The target is a VOC family protein from unclassified Haladaptatus.

Target sequence: MIERLAFVTVYVEDQDDALDFYTNTLGFVPREDTEVAPGVRWVTVTPWAQTEVAIALEKPHDEFHGPETAARMRAQIGNATPWAYVVHDCRGTIEQLAEGNVTIRQQPAERLFGLEAVIEDLYGNPLVLVEPDEDEAE

Starting nanobody, numbered sequentially along the chain: QVQLVESGGGLVQPGGSLRLSCAASRSLSSFYLVGWYRQAPGKERESVASHVLDISPIYADSVKGRFTISRDNAKNTVYLQMNSLKPEDTAVYYCTTFDRIRRELSWGQGTQVTVSS

Predicted structure:
């Protein structure tokens, strides 16, 4: 049976541009950046507080992935399914990101679980930002 | 952790050939990618050949047509056939595997290839 999530993938056009955006703009931490085949880099980031599941910033390569697979990967750039990320201060985070010219798809809004906003990465992929309601320490 | 042991390096004249071998402690069929890196004196390490499951091998431009990677899953061995060797091929050659799940590139201690008159 399925045991755990190992990594997730964001398909990118340029790994240096994506790495810069995810780390310097969104505050992810760079982890791996290793050439794994000629001209092919394995580039990963994680949230600063979570290392168990990496986000691979993966560039499609015809020779490495095969031309049909690479074409499907390219079609996903800008069209990824959103994942939800926990933030401490949703309103403050959105203010900082907006000052950095990050596209805000949905301003912070109240939900049953807390505050929710949606931003776009450099390719237009959505990221859902969630500030959960604070519980007592237990 | 996989252990990788390279062999087959040595001194060869320009235009010569060598075949490098890499023995793995685990089944190579369980790895998505196997390959060869090299590091020349004073240079950064570079990937020269890789074999991805069910896809044609991929080579660095500097070795295309001269080097051939292959694997024998029954013997847990990766090979690098190096033909038409040039002085710029002088380097320590490392066999590698990449584990996407553990996010680890593993490699051995390397084998020296020296191409000199």

The structures and the direction of each binding change are computed predictions, with no measurement to confirm them.

## Tyrosine at 98

What does p.Phe98Tyr do in the binder's CDR3? It is predicted to weaken binding, so the starting design remains the parent sequence. Both rings rest against target Val36 and Trp42, and tyrosine adds a hydrogen bond to Trp42. Burying a hydroxyl in this hydrophobic patch may cost more than that bond returns.

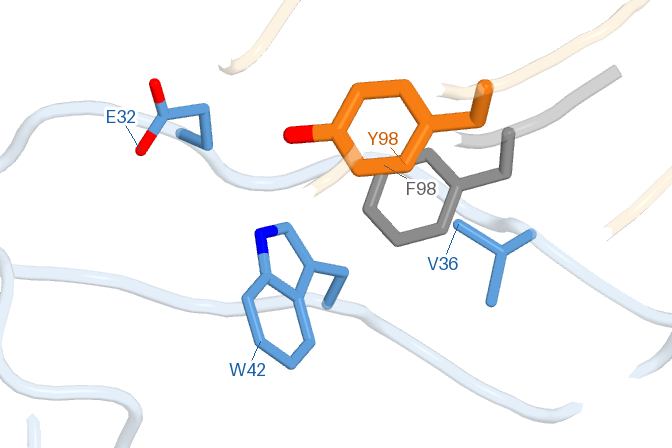
Binder p.Phe98Tyr, with the old side chain gray, the new one orange, and target Glu32, Val36 and Trp42 blue. The close-ups each come from a single predicted structure, whose polar contacts are dashed; the text counts only contacts that most of the models share.

## Positions 55 and 105

How does p.Ile55Thr in CDR2 fare with p.Leu105Tyr in CDR3? The mutant ranks lower. Ile55 lies against target His65, whereas Thr55 only grazes Phe64. Tyr105 keeps leucine's contact with target Thr34 and adds hydrogen bonds to it and the Glu35 backbone. Lost packing may outweigh those bonds, but either mutation could be responsible.

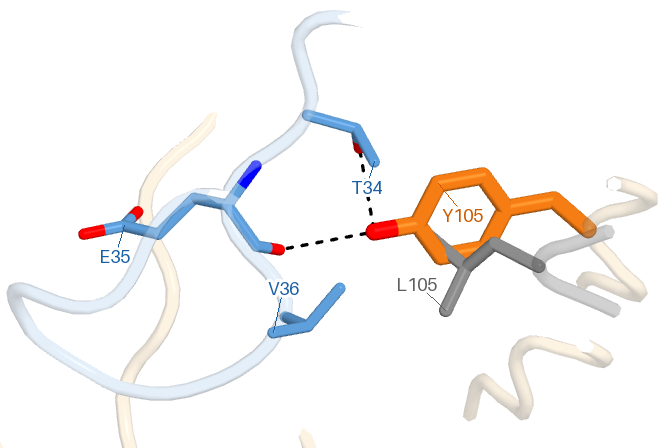
Binder p.Leu105Tyr with target Thr34, Glu35 and Val36.

## Serine at 58

What follows from p.Ile58Ser in CDR2? Predicted affinity falls. Isoleucine sits against target Pro38 and Glu63, offering a nonpolar surface that serine probably cannot replace. Serine's own placement is uncertain.

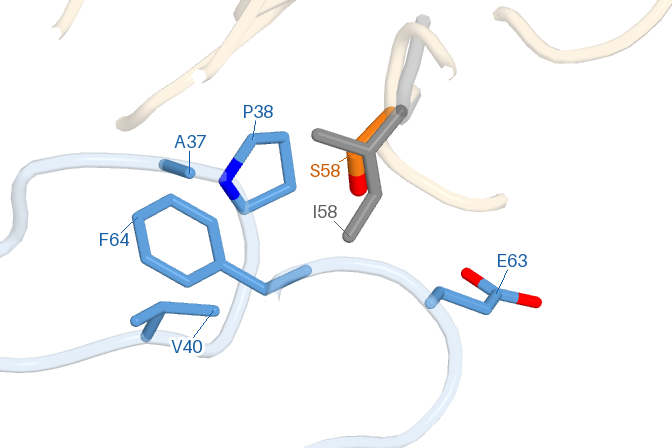
Binder p.Ile58Ser laid onto the earlier design's pose, with target Pro38, Glu63 and Phe64.

## Valine at 101

Does p.Ile101Val matter in CDR3? The ranking is essentially unchanged, and the parent sequence stays. The shorter valine scarcely reaches target Ala6, which isoleucine touches, suggesting that this contact contributes little.

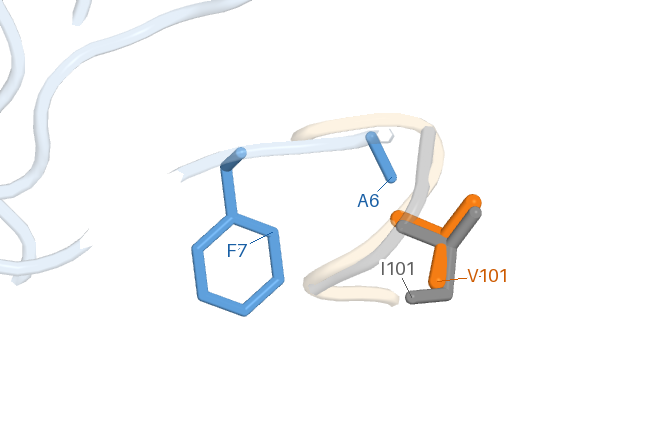
Binder p.Ile101Val with target Ala6 and Phe7.

## Aromatics at 52 and 103

What happens when p.Val52Phe in CDR2 joins p.Arg103Trp in CDR3? The result is a large predicted loss. In the parent sequence, Val52 meets target Phe64, while Arg103 touches target Ala54, forms a salt bridge with Glu32 and hydrogen bonds to the Thr51 backbone. Neither new ring can be placed reliably, so crowding and lost charge pairing are only possible explanations.

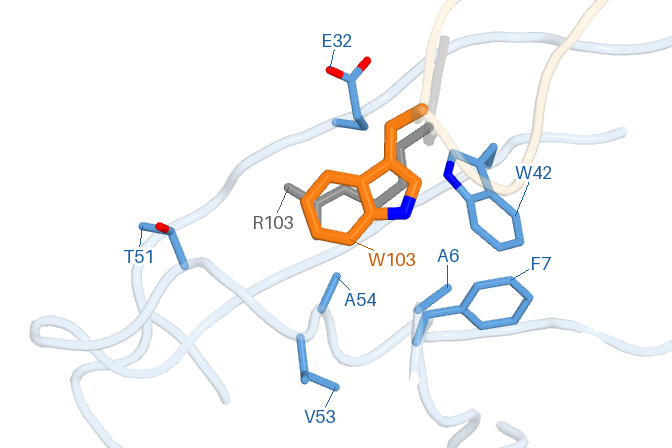
Binder p.Arg103Trp with target Glu32, Trp42, Thr51 and Ala54.

## Tryptophan at 98

How does the binder respond to p.Phe98Trp? Predicted affinity rises, and this mutant becomes the parent sequence. Like phenylalanine, tryptophan lies against target Val36 and Trp42. Its larger ring may cover them better, without tyrosine's hydroxyl to bury. The gain comes although binder Ser50 loses its hydrogen bond to the target Val36 backbone, and binder Ala60 and Ile101 part from target Pro38 and Ala6, respectively.

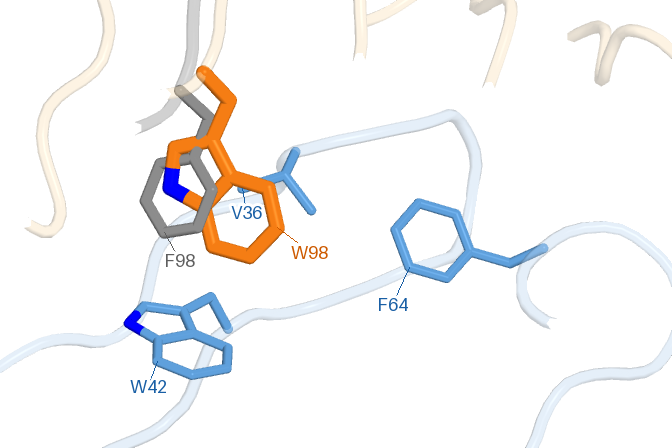
Binder p.Phe98Trp with target Val36, Trp42 and Phe64.

## Lysine at 103

What is the effect of p.Arg103Lys? It ranks below the new parent sequence. Arginine here lies along target Glu32, Trp42 and Ala54, forming a salt bridge with Glu32. Lysine touches only Glu32, without the bridge. Positive charge alone seems insufficient, and arginine's reach and flat guanidinium group probably matter.

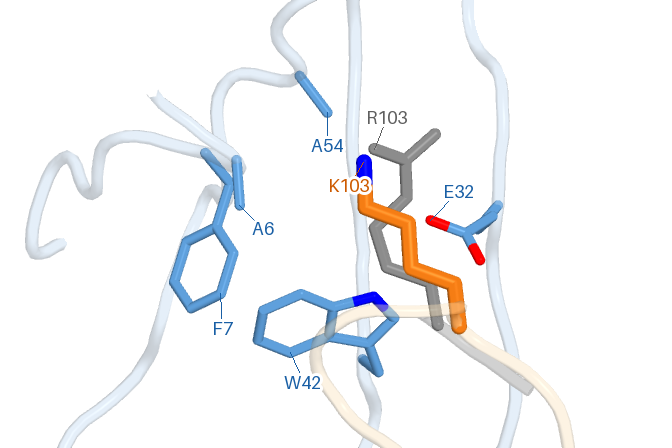
Binder p.Arg103Lys with target Glu32, Trp42 and Ala54.

## Positions 33 and 50

Where does p.Leu33Gln in CDR1 lead when paired with p.Ser50Asp in CDR2? The pair is predicted to weaken binding. Gln33 retains contact with target Phe64 and adds a hydrogen bond to the Val36 backbone. Asp50, like serine, touches target Ala37, but binder Tyr32 loses its contact with target Phe64. That loss, or the extra polarity beside nonpolar residues, could be responsible.

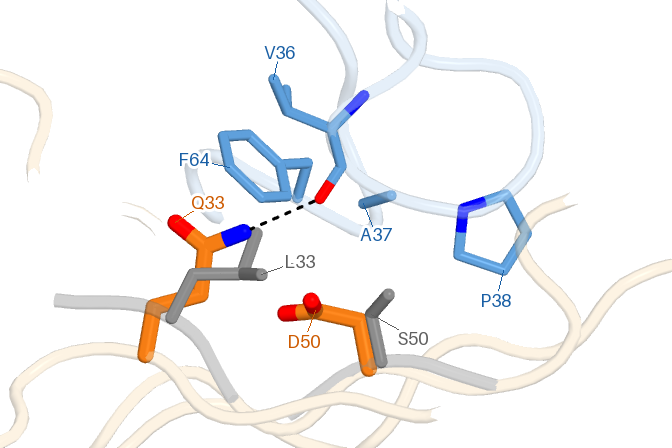
Binder p.Leu33Gln and p.Ser50Asp with target Val36, Ala37 and Phe64.

## Glutamate at 57

Does p.Pro57Glu in CDR2 shift the prediction? It brings a predicted gain and enters the parent sequence. Neither residue touches the target consistently, but neighboring binder Ser56 gains a hydrogen bond to the target Glu63 backbone. Removing proline may let the loop settle differently.

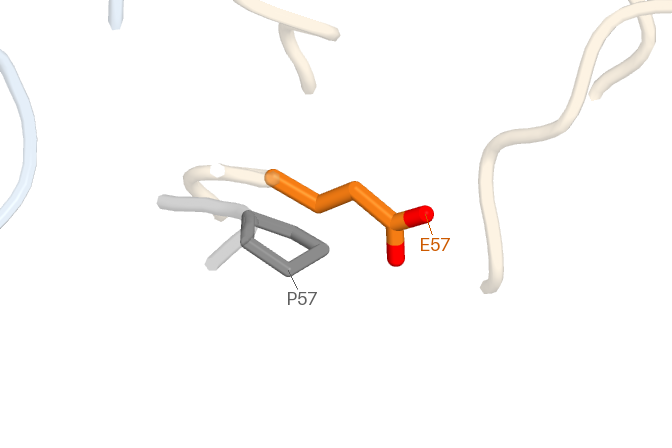
Binder p.Pro57Glu, with no target residue close enough to draw.

## Positions 32 and 33

What do p.Tyr32Glu and p.Leu33Ala do together in CDR1? They are predicted to strengthen binding, and both are carried forward. Binder Glu32 keeps tyrosine's contact with target Phe64, while Ala33 only brushes target Val36 and Phe64, where leucine rested.

Elsewhere, binder Ile55 now reaches target Phe64, and binder Arg103 gains contact with target Phe7 and a hydrogen bond to the Ala6 backbone. Smaller side chains may let the binder sit differently, though neither mutation can be credited alone.

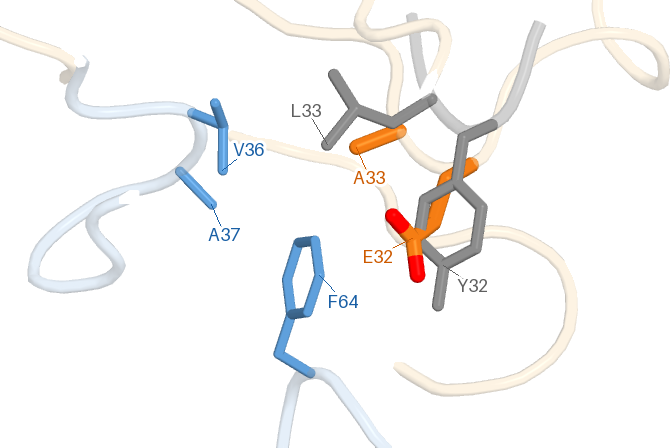
Binder p.Tyr32Glu and p.Leu33Ala with target Val36, Ala37 and Phe64.

## Methionines at 50 and 52

How do p.Ser50Met and p.Val52Met compare with the parent sequence? Together they rank lower. The methionines preserve the respective contacts with target Ala37 and Phe64, and binder Ile55 gains target Glu63 and Gly66. However, binder Glu32 loses target Phe64, and binder Arg103 loses target Phe7. The added bulk may nudge other loops out of place.

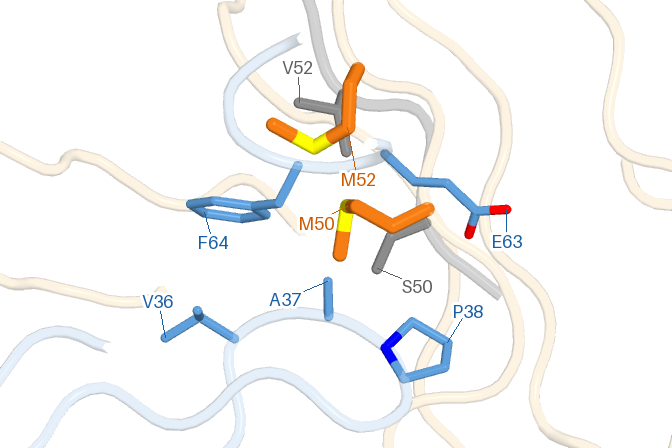
Binder p.Ser50Met and p.Val52Met with target Ala37, Glu63 and Phe64.

## Positions 55 and 103

What comes of combining p.Ile55Gly with p.Arg103Ser? Predicted affinity falls. Glycine gives up isoleucine's contacts with target Phe64 and His65. Serine hydrogen bonds to target Trp42 but lacks arginine's salt bridge to Glu32, backbone bond to Ala6 and packing against Phe7, Glu32 and Trp42. Both mutations plausibly contribute.

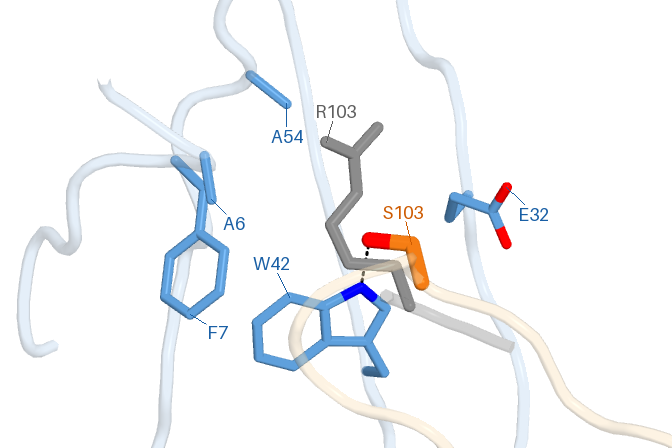
Binder p.Arg103Ser with target Ala6, Phe7, Glu32 and Trp42.

## Positions 50 and 105

What about p.Ser50Asn with p.Leu105Asp? This mutant ranks far lower. Asn50 keeps target Ala37, adds Pro38 and hydrogen bonds to the Val36 backbone, while Asp105 nearly loses leucine's contact with target Thr34.

Binder Ala60 and Trp98 gain target Pro38 and Phe64, respectively, but binder Arg103 loses its links to target Ala6 and Phe7. A carboxylate near the target's acidic Glu35 may be costly, though the pair leaves the cause unresolved.

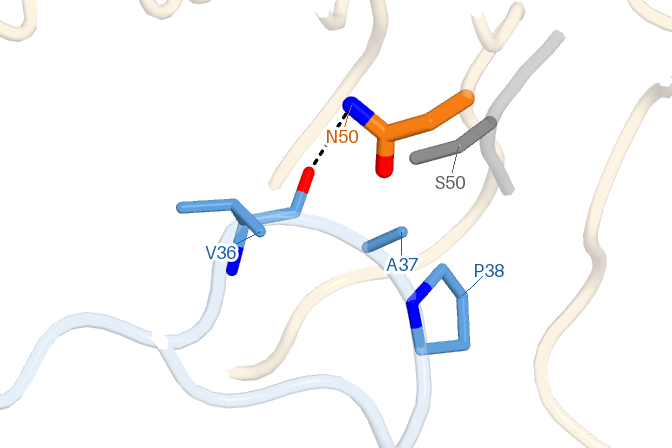
Binder p.Ser50Asn with target Val36, Ala37 and Pro38.

## Glycine at 56

What does p.Ser56Gly change in CDR2? Predicted affinity holds about level, and serine stays. Glycine loses serine's packing and backbone hydrogen bond with target Glu63, while binder Ile55 gains target Gly66. The bond therefore seems dispensable, which cautions against using it to explain the predicted gain from p.Pro57Glu.

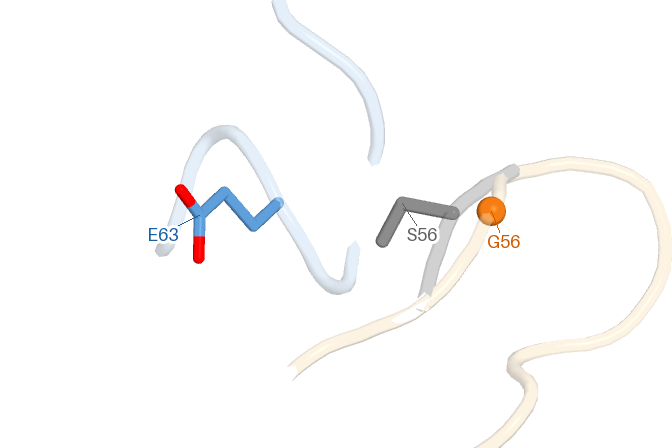
Binder p.Ser56Gly with target Glu63.

## Phenylalanine at 100

How does p.Arg100Phe fare in CDR3? It gives a predicted loss. The ring preserves arginine's contacts with target Phe7 and Trp42 but cannot form its salt bridge with Glu58. Binder Arg103 also loses packing against target Glu32. Charge pairing appears to matter even beside these aromatic residues.

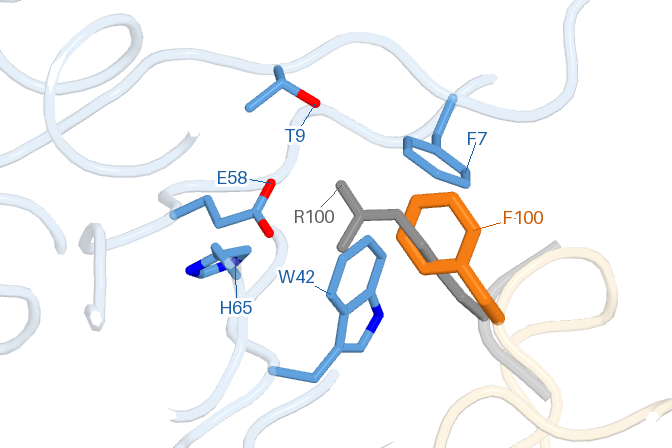
Binder p.Arg100Phe with target Phe7, Trp42 and Glu58.

## Valine at 55

Does p.Ile55Val make a difference? It ranks about the same, leaving the parent sequence in place. Valine keeps isoleucine's contacts with target Phe64 and His65 and adds Glu63. Either branched hydrophobic side chain seems to suit this helix.

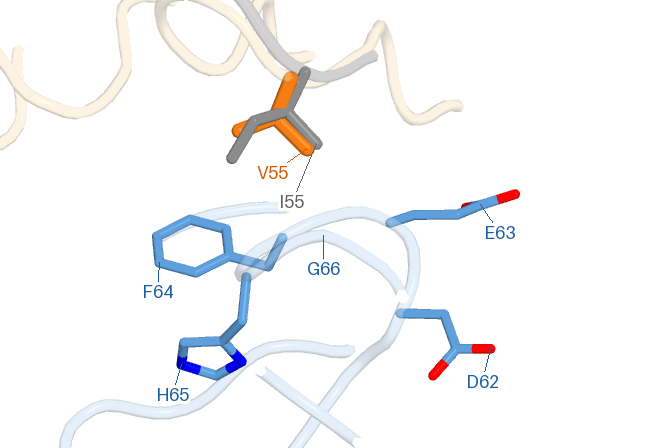
Binder p.Ile55Val with target Glu63, Phe64 and His65.

## What the predictions favor

The best design carries p.Tyr32Glu, p.Leu33Ala, p.Pro57Glu and p.Phe98Trp. It ranks far higher than the start, and its interface is predicted with confidence.

Final sequence: QVQLVESGGGLVQPGGSLRLSCAASRSLSSFEAVGWYRQAPGKERESVASHVLDISEIYADSVKGRFTISRDNAKNTVYLQMNSLKPEDTAVYYCTTWDRIRRELSWGQGTQVTVSS

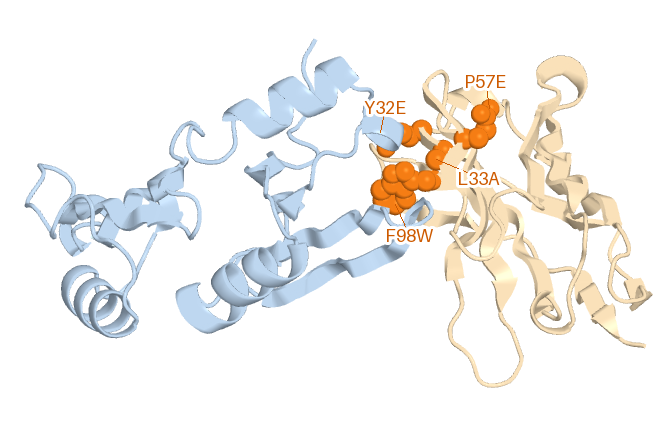
The final complex, with the target pale blue, the binder pale orange and side chains that differ from the start as orange spheres.

In CDR3, the predictions favor tryptophan at 98 against target Val36 and Trp42. They also favor arginines at 100 and 103, which pair with target Glu58 and Glu32, respectively, while lying against Phe7 and Trp42.

Along the target's Glu63 to His65 helix, they favor keeping branched hydrophobic residues at binder positions 52, 55 and 58. Binder Glu57 is preferred to proline, and binder Glu32 and Ala33 are favored as a pair. Ser50 and Leu105 are worth keeping beside target Ala37 and Thr34, although neither is mutated alone. Framework Tyr37 and Ser47 hydrogen bond with target Glu35 and remain untested.

The predictions argue against replacing either arginine, putting tyrosine at 98 or serine at 58, and the tested pairs that enlarge 50 or 52 or make 105 more polar. An extra hydrogen bond is not enough reason to choose a mutation, since several mutants gain one and still rank lower.